Shaping a minibinder against a putative serine/threonine protein kinase

The target is a putative serine/threonine protein kinase, or possibly one domain of it: MTRCGTPAWTAPEIIRGEKYSEKADLYSFGVVMWEMLTRKQPYAGRNFMGVSLDVLEGKRPQIPQDCPAEYKKIMKKCWHNKPEKRPKMEDVVTFLDSLIGEDNDRDQP

The starting design is a minibinder of 66 residues: SEEERRELRRLHFELNGYIADKMAEKGGFKEALRYIREFFEERYKAKTIEERKELLRNIIELIKSQ

The predicted pose of the binder on its target:
């Protein structure tokens, strides 16, 4: 089975049938970040319509308490209900560089 | 166009699935973050819808070839 009917990763404006923009990519990315952190399915136990309604109402996956503060901030900004409130791509890249820990990955010979 | 944007959404959804799968693999977390960083770094440079589609395809193929 392919991943059909996955509103959990779909920006609310796309669910409403509004025009796609690159900000919708940021929404999807925020949900992926949550998946990477928790290794769980977003909105588990909800069917397609239930998830769609939750997304439209502004409900988001629960962020665990042990989430690093900076990771939590960008995740929440990416999945903001309003696309214009979501961060710029450059800001996301800068954040990801800090998370990858380039200083800690300098274990080169 | 709307068809081009729909294709972008499909490619992005597919990439998200591959990254989630990579993240779940033992030792795959940092590699998955590197693919995510590459997407956003190159996305900043991709000005046209066609360039964005090509970026998504390239990263998907890179993940699959690893």
């Amino acid at each position: 089975m392919t991943r059909c009917g996955t509103p959990a990763w779909t920006a609310p404006e796309i669910i409403r049938g509004e025009k796609y923009s690159e900000k919708a990519d940021l929404y999807s990315f925020g949900v992926v970040m949550w998946e990477m952190l928790t290794r769980k399915q977003p909105y588990a136990g909800r069917n397609f319509m239930g998830v769609s309604l939750d997304v439209l109402e502004g409900k988001r996956p629960q962020i665990p308490q042990d989430c690093p503060a900076e990771y939590k901030k960008i995740m929440k900004k990416c999945w903001h209900n309003k696309p214009e409130k979501r961060p710029k791509m450059e800001d996301v890249v800068t954040f990801l560089d800090s998370l990858i820990g380039e200083d800690n990955d300098r274990d080169q010979p | 166009s709307e068809e081009e944007r729909r294709e972008l959404r499909r490619l992005h959804f597919e990439l998200n699935g591959y990254i989630a799968d990579k993240m779940a693999e033992k030792g795959g977390f940092k590699e998955a973050l590197r693919y995510i960083r590459e997407f956003f770094e190159e996305r900043y440079k991709a000005k046209t819808i066609e360039e964005r589609k090509e970026l998504l395809r390239n990263i998907i193929e890179l993940i699959k070839s690893q």

The site is a largely helical face of the target, with a hydrophobic stretch formed by L26, F29, M36, M89, V92, V93, L96 and I100 and bordered by acidic D25 and D97. Binder I19 and M23, in helix 1, rest on target M36. Binder helix 2 lays L33, I36 and F40 along the stretch, while its R37 and R43 form salt bridges with target D97 and D25. Every structure and verdict here comes from computation, and no affinity has been measured.

Each mutant is built on the current lead and compared with it. All changes are in the binder.

Q: What do A20L and I36Y do to the starting design?

A: They are predicted to strengthen binding greatly, and both stay in the new lead. In helix 1, A20 has no steady partner, whereas leucine reaches target R3, W9, V32 and E35. In helix 2, I36 touches target F29 and M36, while tyrosine lies on target F29 and V32. The pose shifts, bringing binder N16 onto target W9 and binder F29 onto target M36. The larger side chains plausibly fill empty space, though the credit cannot be divided.

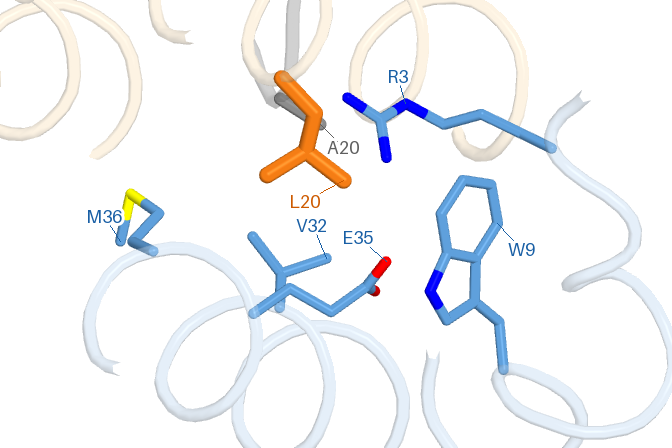
A20L with target R3, W9, V32, E35 and M36, showing the old side chain in gray, the new in orange and target residues in blue. The close-ups each come from a single predicted structure, whose polar contacts are dashed; only those that persist from model to model count as bonds in the text.

Q: How about K26P with K53I?

A: This mutant is predicted to bind worse. Neither loop position 26 nor position 53 in helix 3 holds a steady target contact, before or after. Yet binder F29 loses target Y71 and D107, and binder L33 loses target L96. Proline may reshape the loop leading into helix 2.

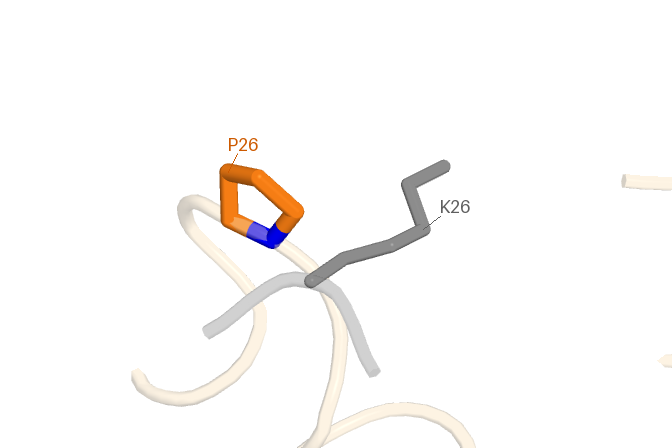
K26P, with no target residue near enough to draw.

Q: What follows from D21Y, K30F, F40W and E41Q together?

A: They are predicted to weaken binding sharply, leaving no reliable pose. In the lead, binder D21 pairs with target R3, binder K30 lies on target I100 and D105, and binder E41 grazes target V93. Binder F40 sits among target L26, F29, M89 and V92, where tryptophan may be too bulky, but any of the changes could be responsible.

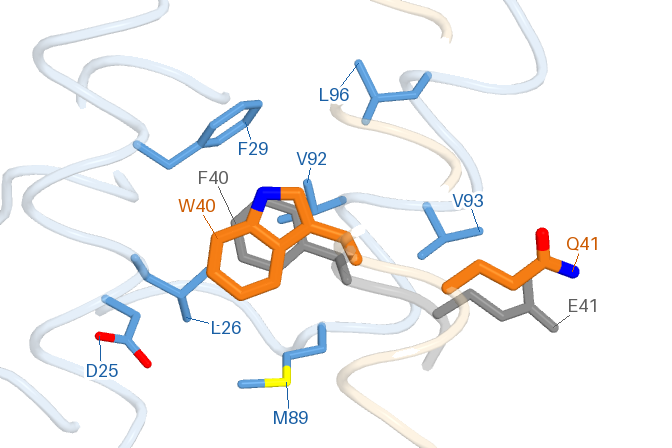
F40W and E41Q with target L26, F29, M89, V92 and V93.

Q: Suppose helix 1 takes R5E and F13H?

A: The pair is predicted to be very harmful. Binder R5 touches target Y20, while glutamate finds no steady partner. Binder F13 covers target T6 and W9, while histidine only brushes target R3, C4 and W9. Binder N16 and L20 also leave target W9, and the salt bridge from binder D21 goes, suggesting that helix 1 loosens.

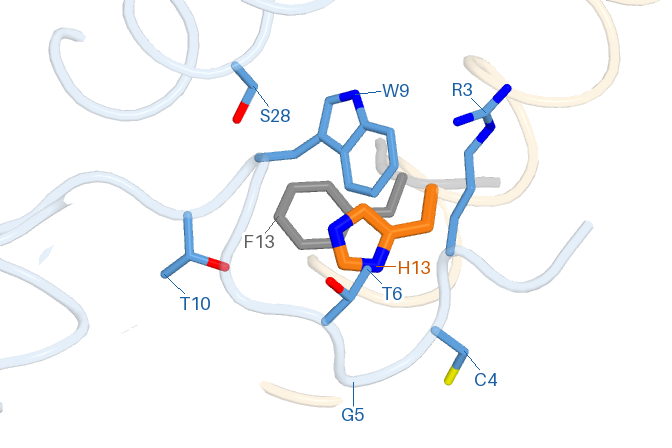
F13H with target R3, C4, T6 and W9.

Q: And D21P, F29A, Y36E and E41Y?

A: The mutant is predicted to bind far worse and cannot be placed with confidence. It removes binder F29 from target M36, Y71 and the tail, and puts a charge where binder Y36 meets target F29 and V32. Proline may also distort helix 1. These likely liabilities cannot be separated from each other or from E41Y at the edge.

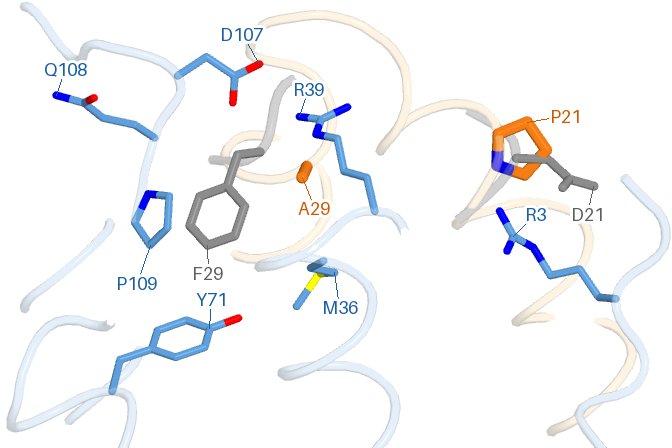
F29A and D21P, laid onto the earlier design's pose, with target R3, M36, Y71 and D107.

Q: What happens with F13D and Y36I?

A: Binding is predicted to weaken greatly, and the pose becomes uncertain. The binder gives up the ring against target T6 and W9 and the ring against target F29 and V32. Lost aromatic packing is a reasonable explanation, although this mutant cannot show which ring matters.

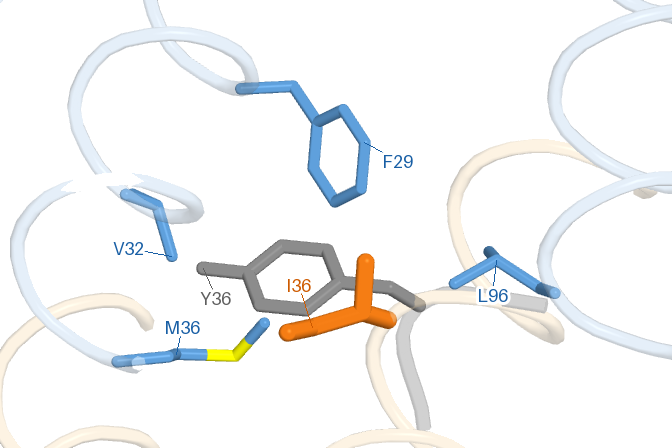
Y36I with target F29, V32, M36 and L96.

Q: What about R5E paired with E41Y?

A: This is predicted to be harmless but no gain, so the lead stands. Binder E5 touches target Y20 as arginine does, and binder Y41 settles on target V93, which glutamate only skims. Binder F29 leaves target D107 and Q108. Evidently R5E need not be costly.

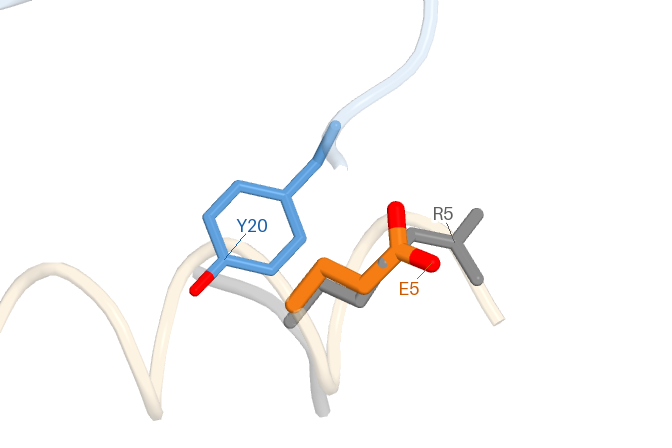
R5E with target Y20.

Q: How does the lead respond to F13P and F39K?

A: It is predicted to bind much worse, with no dependable pose. Proline replaces the ring on target T6 and W9 and lacks the backbone hydrogen a helix needs. Binder F39 lies against target D25, where lysine might seem a good charge partner, but any such benefit is not visible in this pairing.

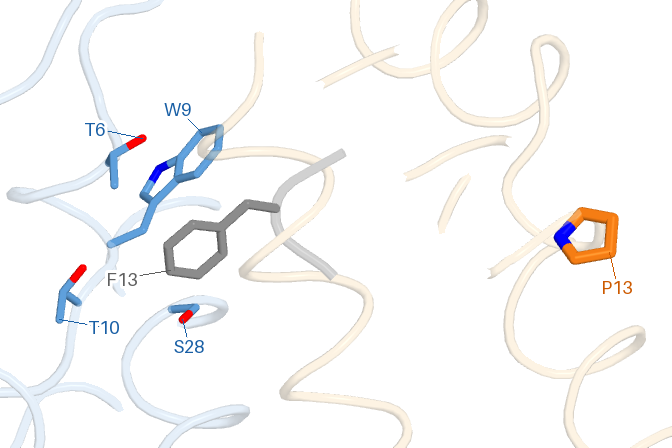
F13P, laid onto the earlier design's pose, with target T6, W9, T10 and S28.

Q: What is the effect of D21T with M23K?

A: These are predicted to be very harmful, and no convincing complex emerges. Threonine cannot keep binder D21's salt bridge to target R3. Binder M23 rests on target M36 and makes a backbone hydrogen bond to target R39, so lysine may be poorly suited beside a greasy residue and a like charge.

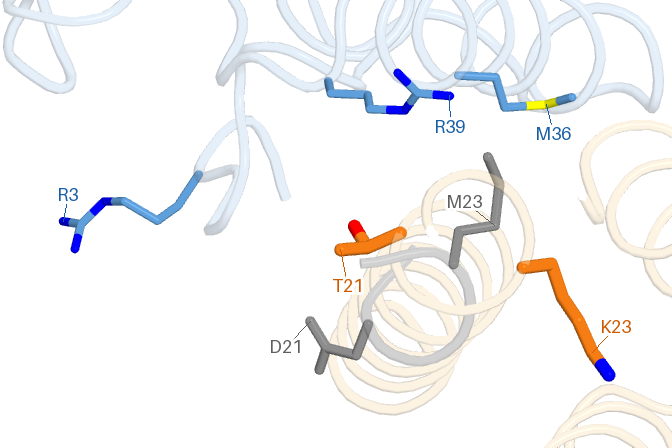
M23K and D21T with target R3, M36 and R39.

Q: Where do F13D and D21E leave us?

A: Predicted binding is about unchanged, and the lead stands. Binder D13 keeps target W9 but not T6, and binder E21 drops the salt bridge to target R3. Neither the phenylalanine nor that bridge appears essential. This casts suspicion on Y36I in the earlier F13D mutant, without proving the case.

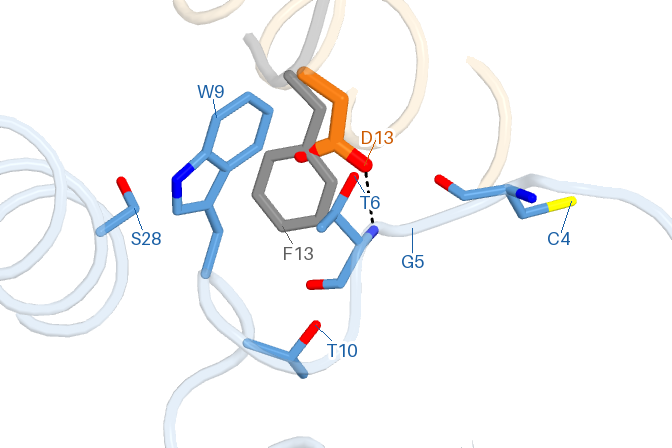
F13D with target C4, T6, W9 and T10.

Q: What comes of R9V and A24M?

A: They are predicted to weaken binding greatly. Binder R9 grazes target I14, and valine grazes target T10 and I14. In the loop, methionine at 24 presses on target R39, which alanine scarcely reaches. Binder F29 loses target Y71 and binder L33 trades target L96 for M36, but these shifts hardly explain so large a drop.

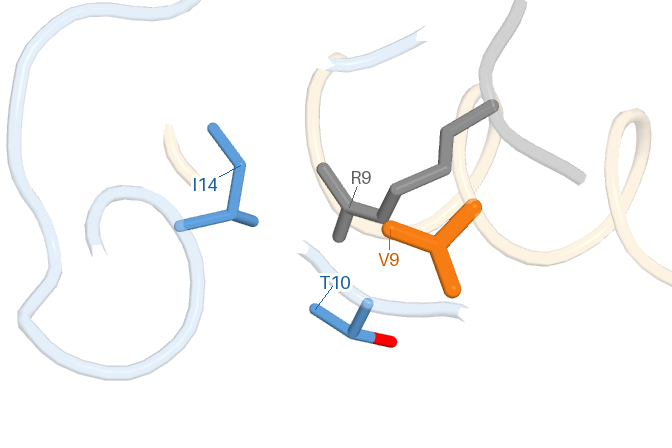
R9V with target T10 and I14.

Q: And R9H with R34I?

A: This mutant is predicted to bind worse. Binder H9 swaps a light touch on target I14 for target Y20, A24 and a hydrogen bond to D25, while position 34 stays on target I100. Binder R43, however, loses target Y20 and E22. The histidine may gain its contacts at that arginine's expense.

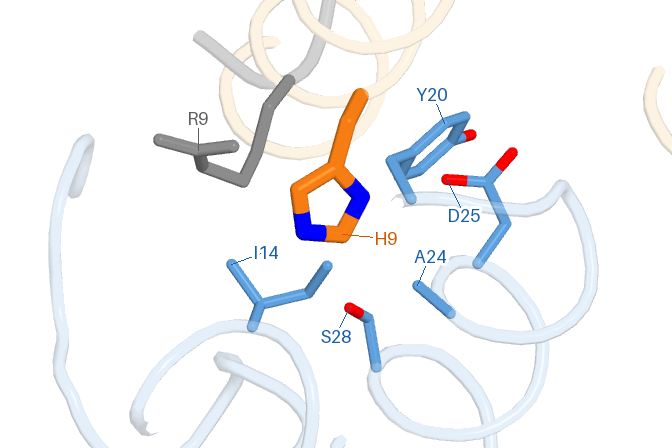
R9H with target I14, Y20, A24 and D25.

Q: What do F13L, G28A, K30Q and Y36R do?

A: Together they are predicted to be very harmful, and the binder finds no clear placement. Arginine brings charge to the spot on target F29 and V32, a plausible cause. But the mutant also alters the ring on target W9, the glycine near target D107 and the lysine on target I100 and D105.

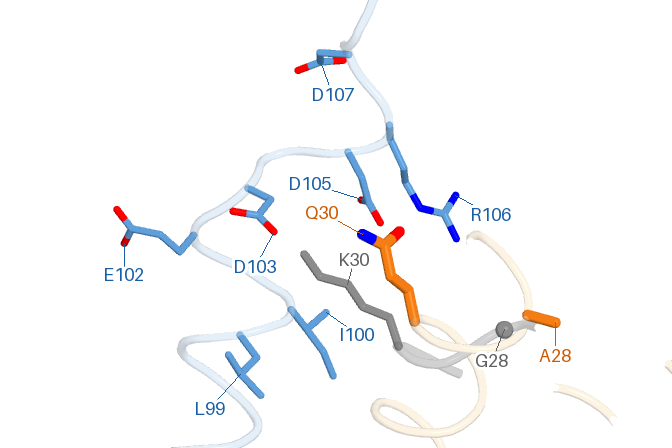
K30Q and G28A with target I100, D103, D105 and D107.

Q: How does F13L fare with F29R?

A: Binding is predicted to weaken severely, with no trustworthy pose. Binder F13 covers target T6 and W9, and binder F29 lies on target M36, Y71 and the tail. Since position 13 can accept even aspartate, the likelier problem is a charged arginine on that hydrophobic patch.

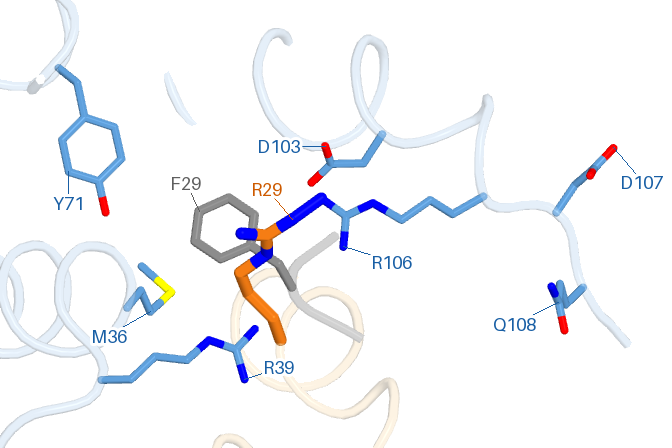
F29R with target M36, R39, Y71 and D107.

Q: What about R5E, F13H, G17A and E41K?

A: The mutant is predicted to bind better and becomes the lead, keeping all four changes. Binder E5 holds target Y20, and binder H13 lies on target G5 and W9. Alanine at 17 meets target R3 and C4, where glycine only brushes R3 and W9, and binder K41 settles on target V93. Binder R52 gains a hydrogen bond to target Y20, while binder F29 releases target D107 and Q108. R5E and F13H alone are predicted to be very harmful, so G17A, E41K or both reverse that result, perhaps because alanine steadies helix 1.

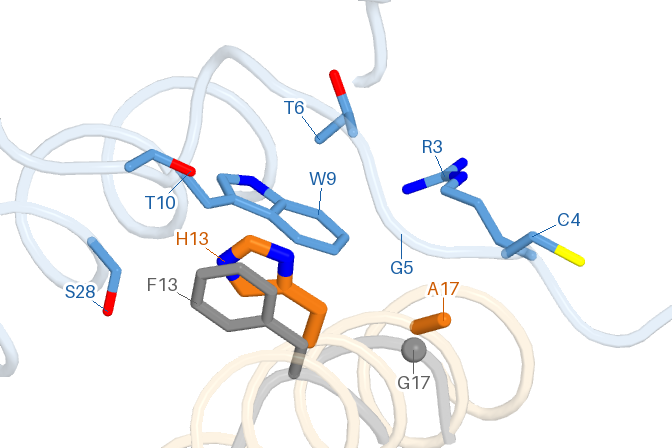
F13H and G17A with target R3, C4, G5 and W9.

Q: What happens on adding H12L and Y44M?

A: They are predicted to be helpful, and both are carried forward. Leucine at 12 stays against target D25 without histidine's hydrogen bond. Binder Y44 has no steady partner, whereas flexible methionine reaches target M89 and E90. Binder A17 loses target R3. Extending helix 2's hydrophobic face may outweigh these losses.

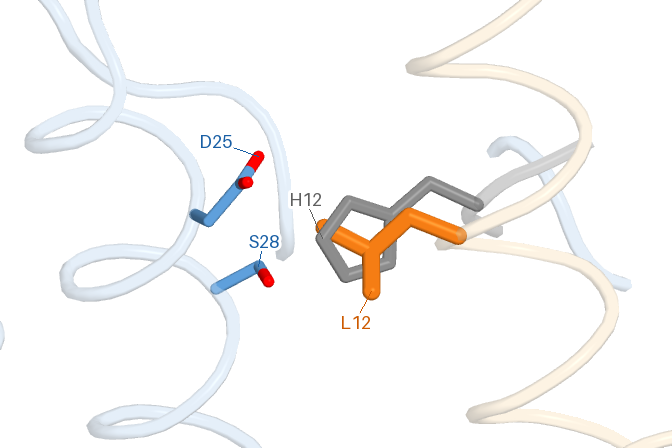
H12L with target D25 and S28.

Q: And M23L with E38R?

A: These are predicted to strengthen binding, and both join the lead. Leucine at 23 keeps methionine's partners, target M36 and R39, and position 38 has no steady contact either way. Binder A32 and L33 now meet target M36, and binder R43 hydrogen-bonds to target Y20. Leucine may let the helices close around target M36, though E38R could help indirectly.

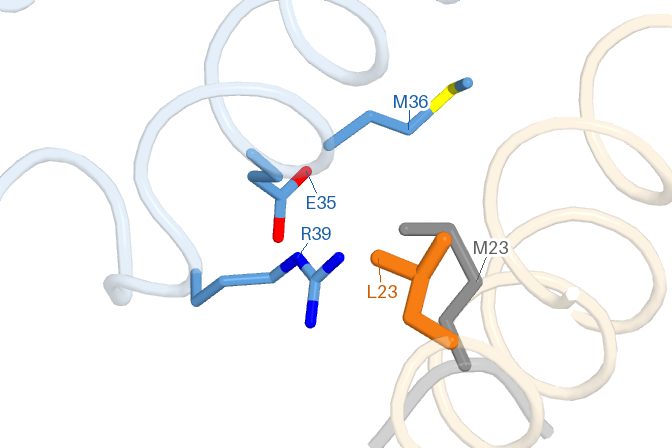
M23L with target E35, M36 and R39.

Q: What do L33Q and K41R bring?

A: They are predicted to weaken binding, so neither is kept. Binder R41 stays on target V93 and adds a salt bridge to target D97. Glutamine at 33 keeps target L96, L99 and I100 but loses M36, which binder A32 also leaves, and binder F29 loses target Y71. A polar amide in this greasy patch probably costs more than the bridge returns.

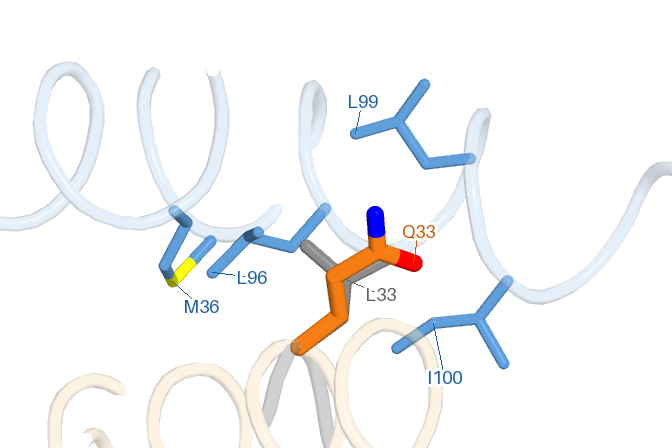
L33Q with target M36, L96, L99 and I100.

The best design overall carries R5E, H12L, F13H, G17A, A20L, M23L, I36Y, E38R, E41K and Y44M. It has a confidently modelled interface and is predicted to bind far better than the start: SEEEERELRRLLHELNAYILDKLAEKGGFKEALRYYRRFFKERMKAKTIEERKELLRNIIELIKSQ

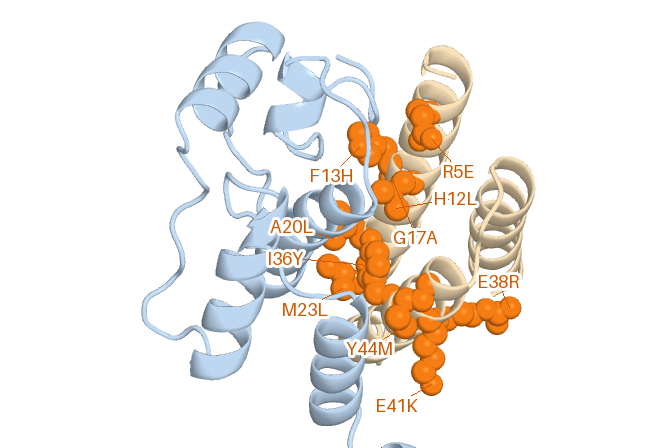
The whole final complex, with the target in pale blue, the binder in pale orange and side chains that differ from the start as orange spheres.

The predictions favor a continuous hydrophobic face, though no change is tested entirely on its own. Binder L20 covers target W9, and binder L23, F29 and L33 surround target M36, with L33 also reaching target L96 and I100. Binder Y36 and F40 supply rings against target F29, and binder M44 extends the face to target M89. At the rim, binder R37 and R43 pair with target D97 and D25, and binder K30 with target D103. Binder positions 5, 13 and 41 accept varied side chains depending on the accompanying changes, and contact with target D107 and Q108 appears dispensable.

The predictions disfavor mutants that put charged or polar residues at binder positions 23, 29, 33 or 36, tryptophan at 40, or proline in helix 1 or the following loop. They also suggest that a new hydrogen bond or salt bridge is a poor bargain when the surrounding packing suffers.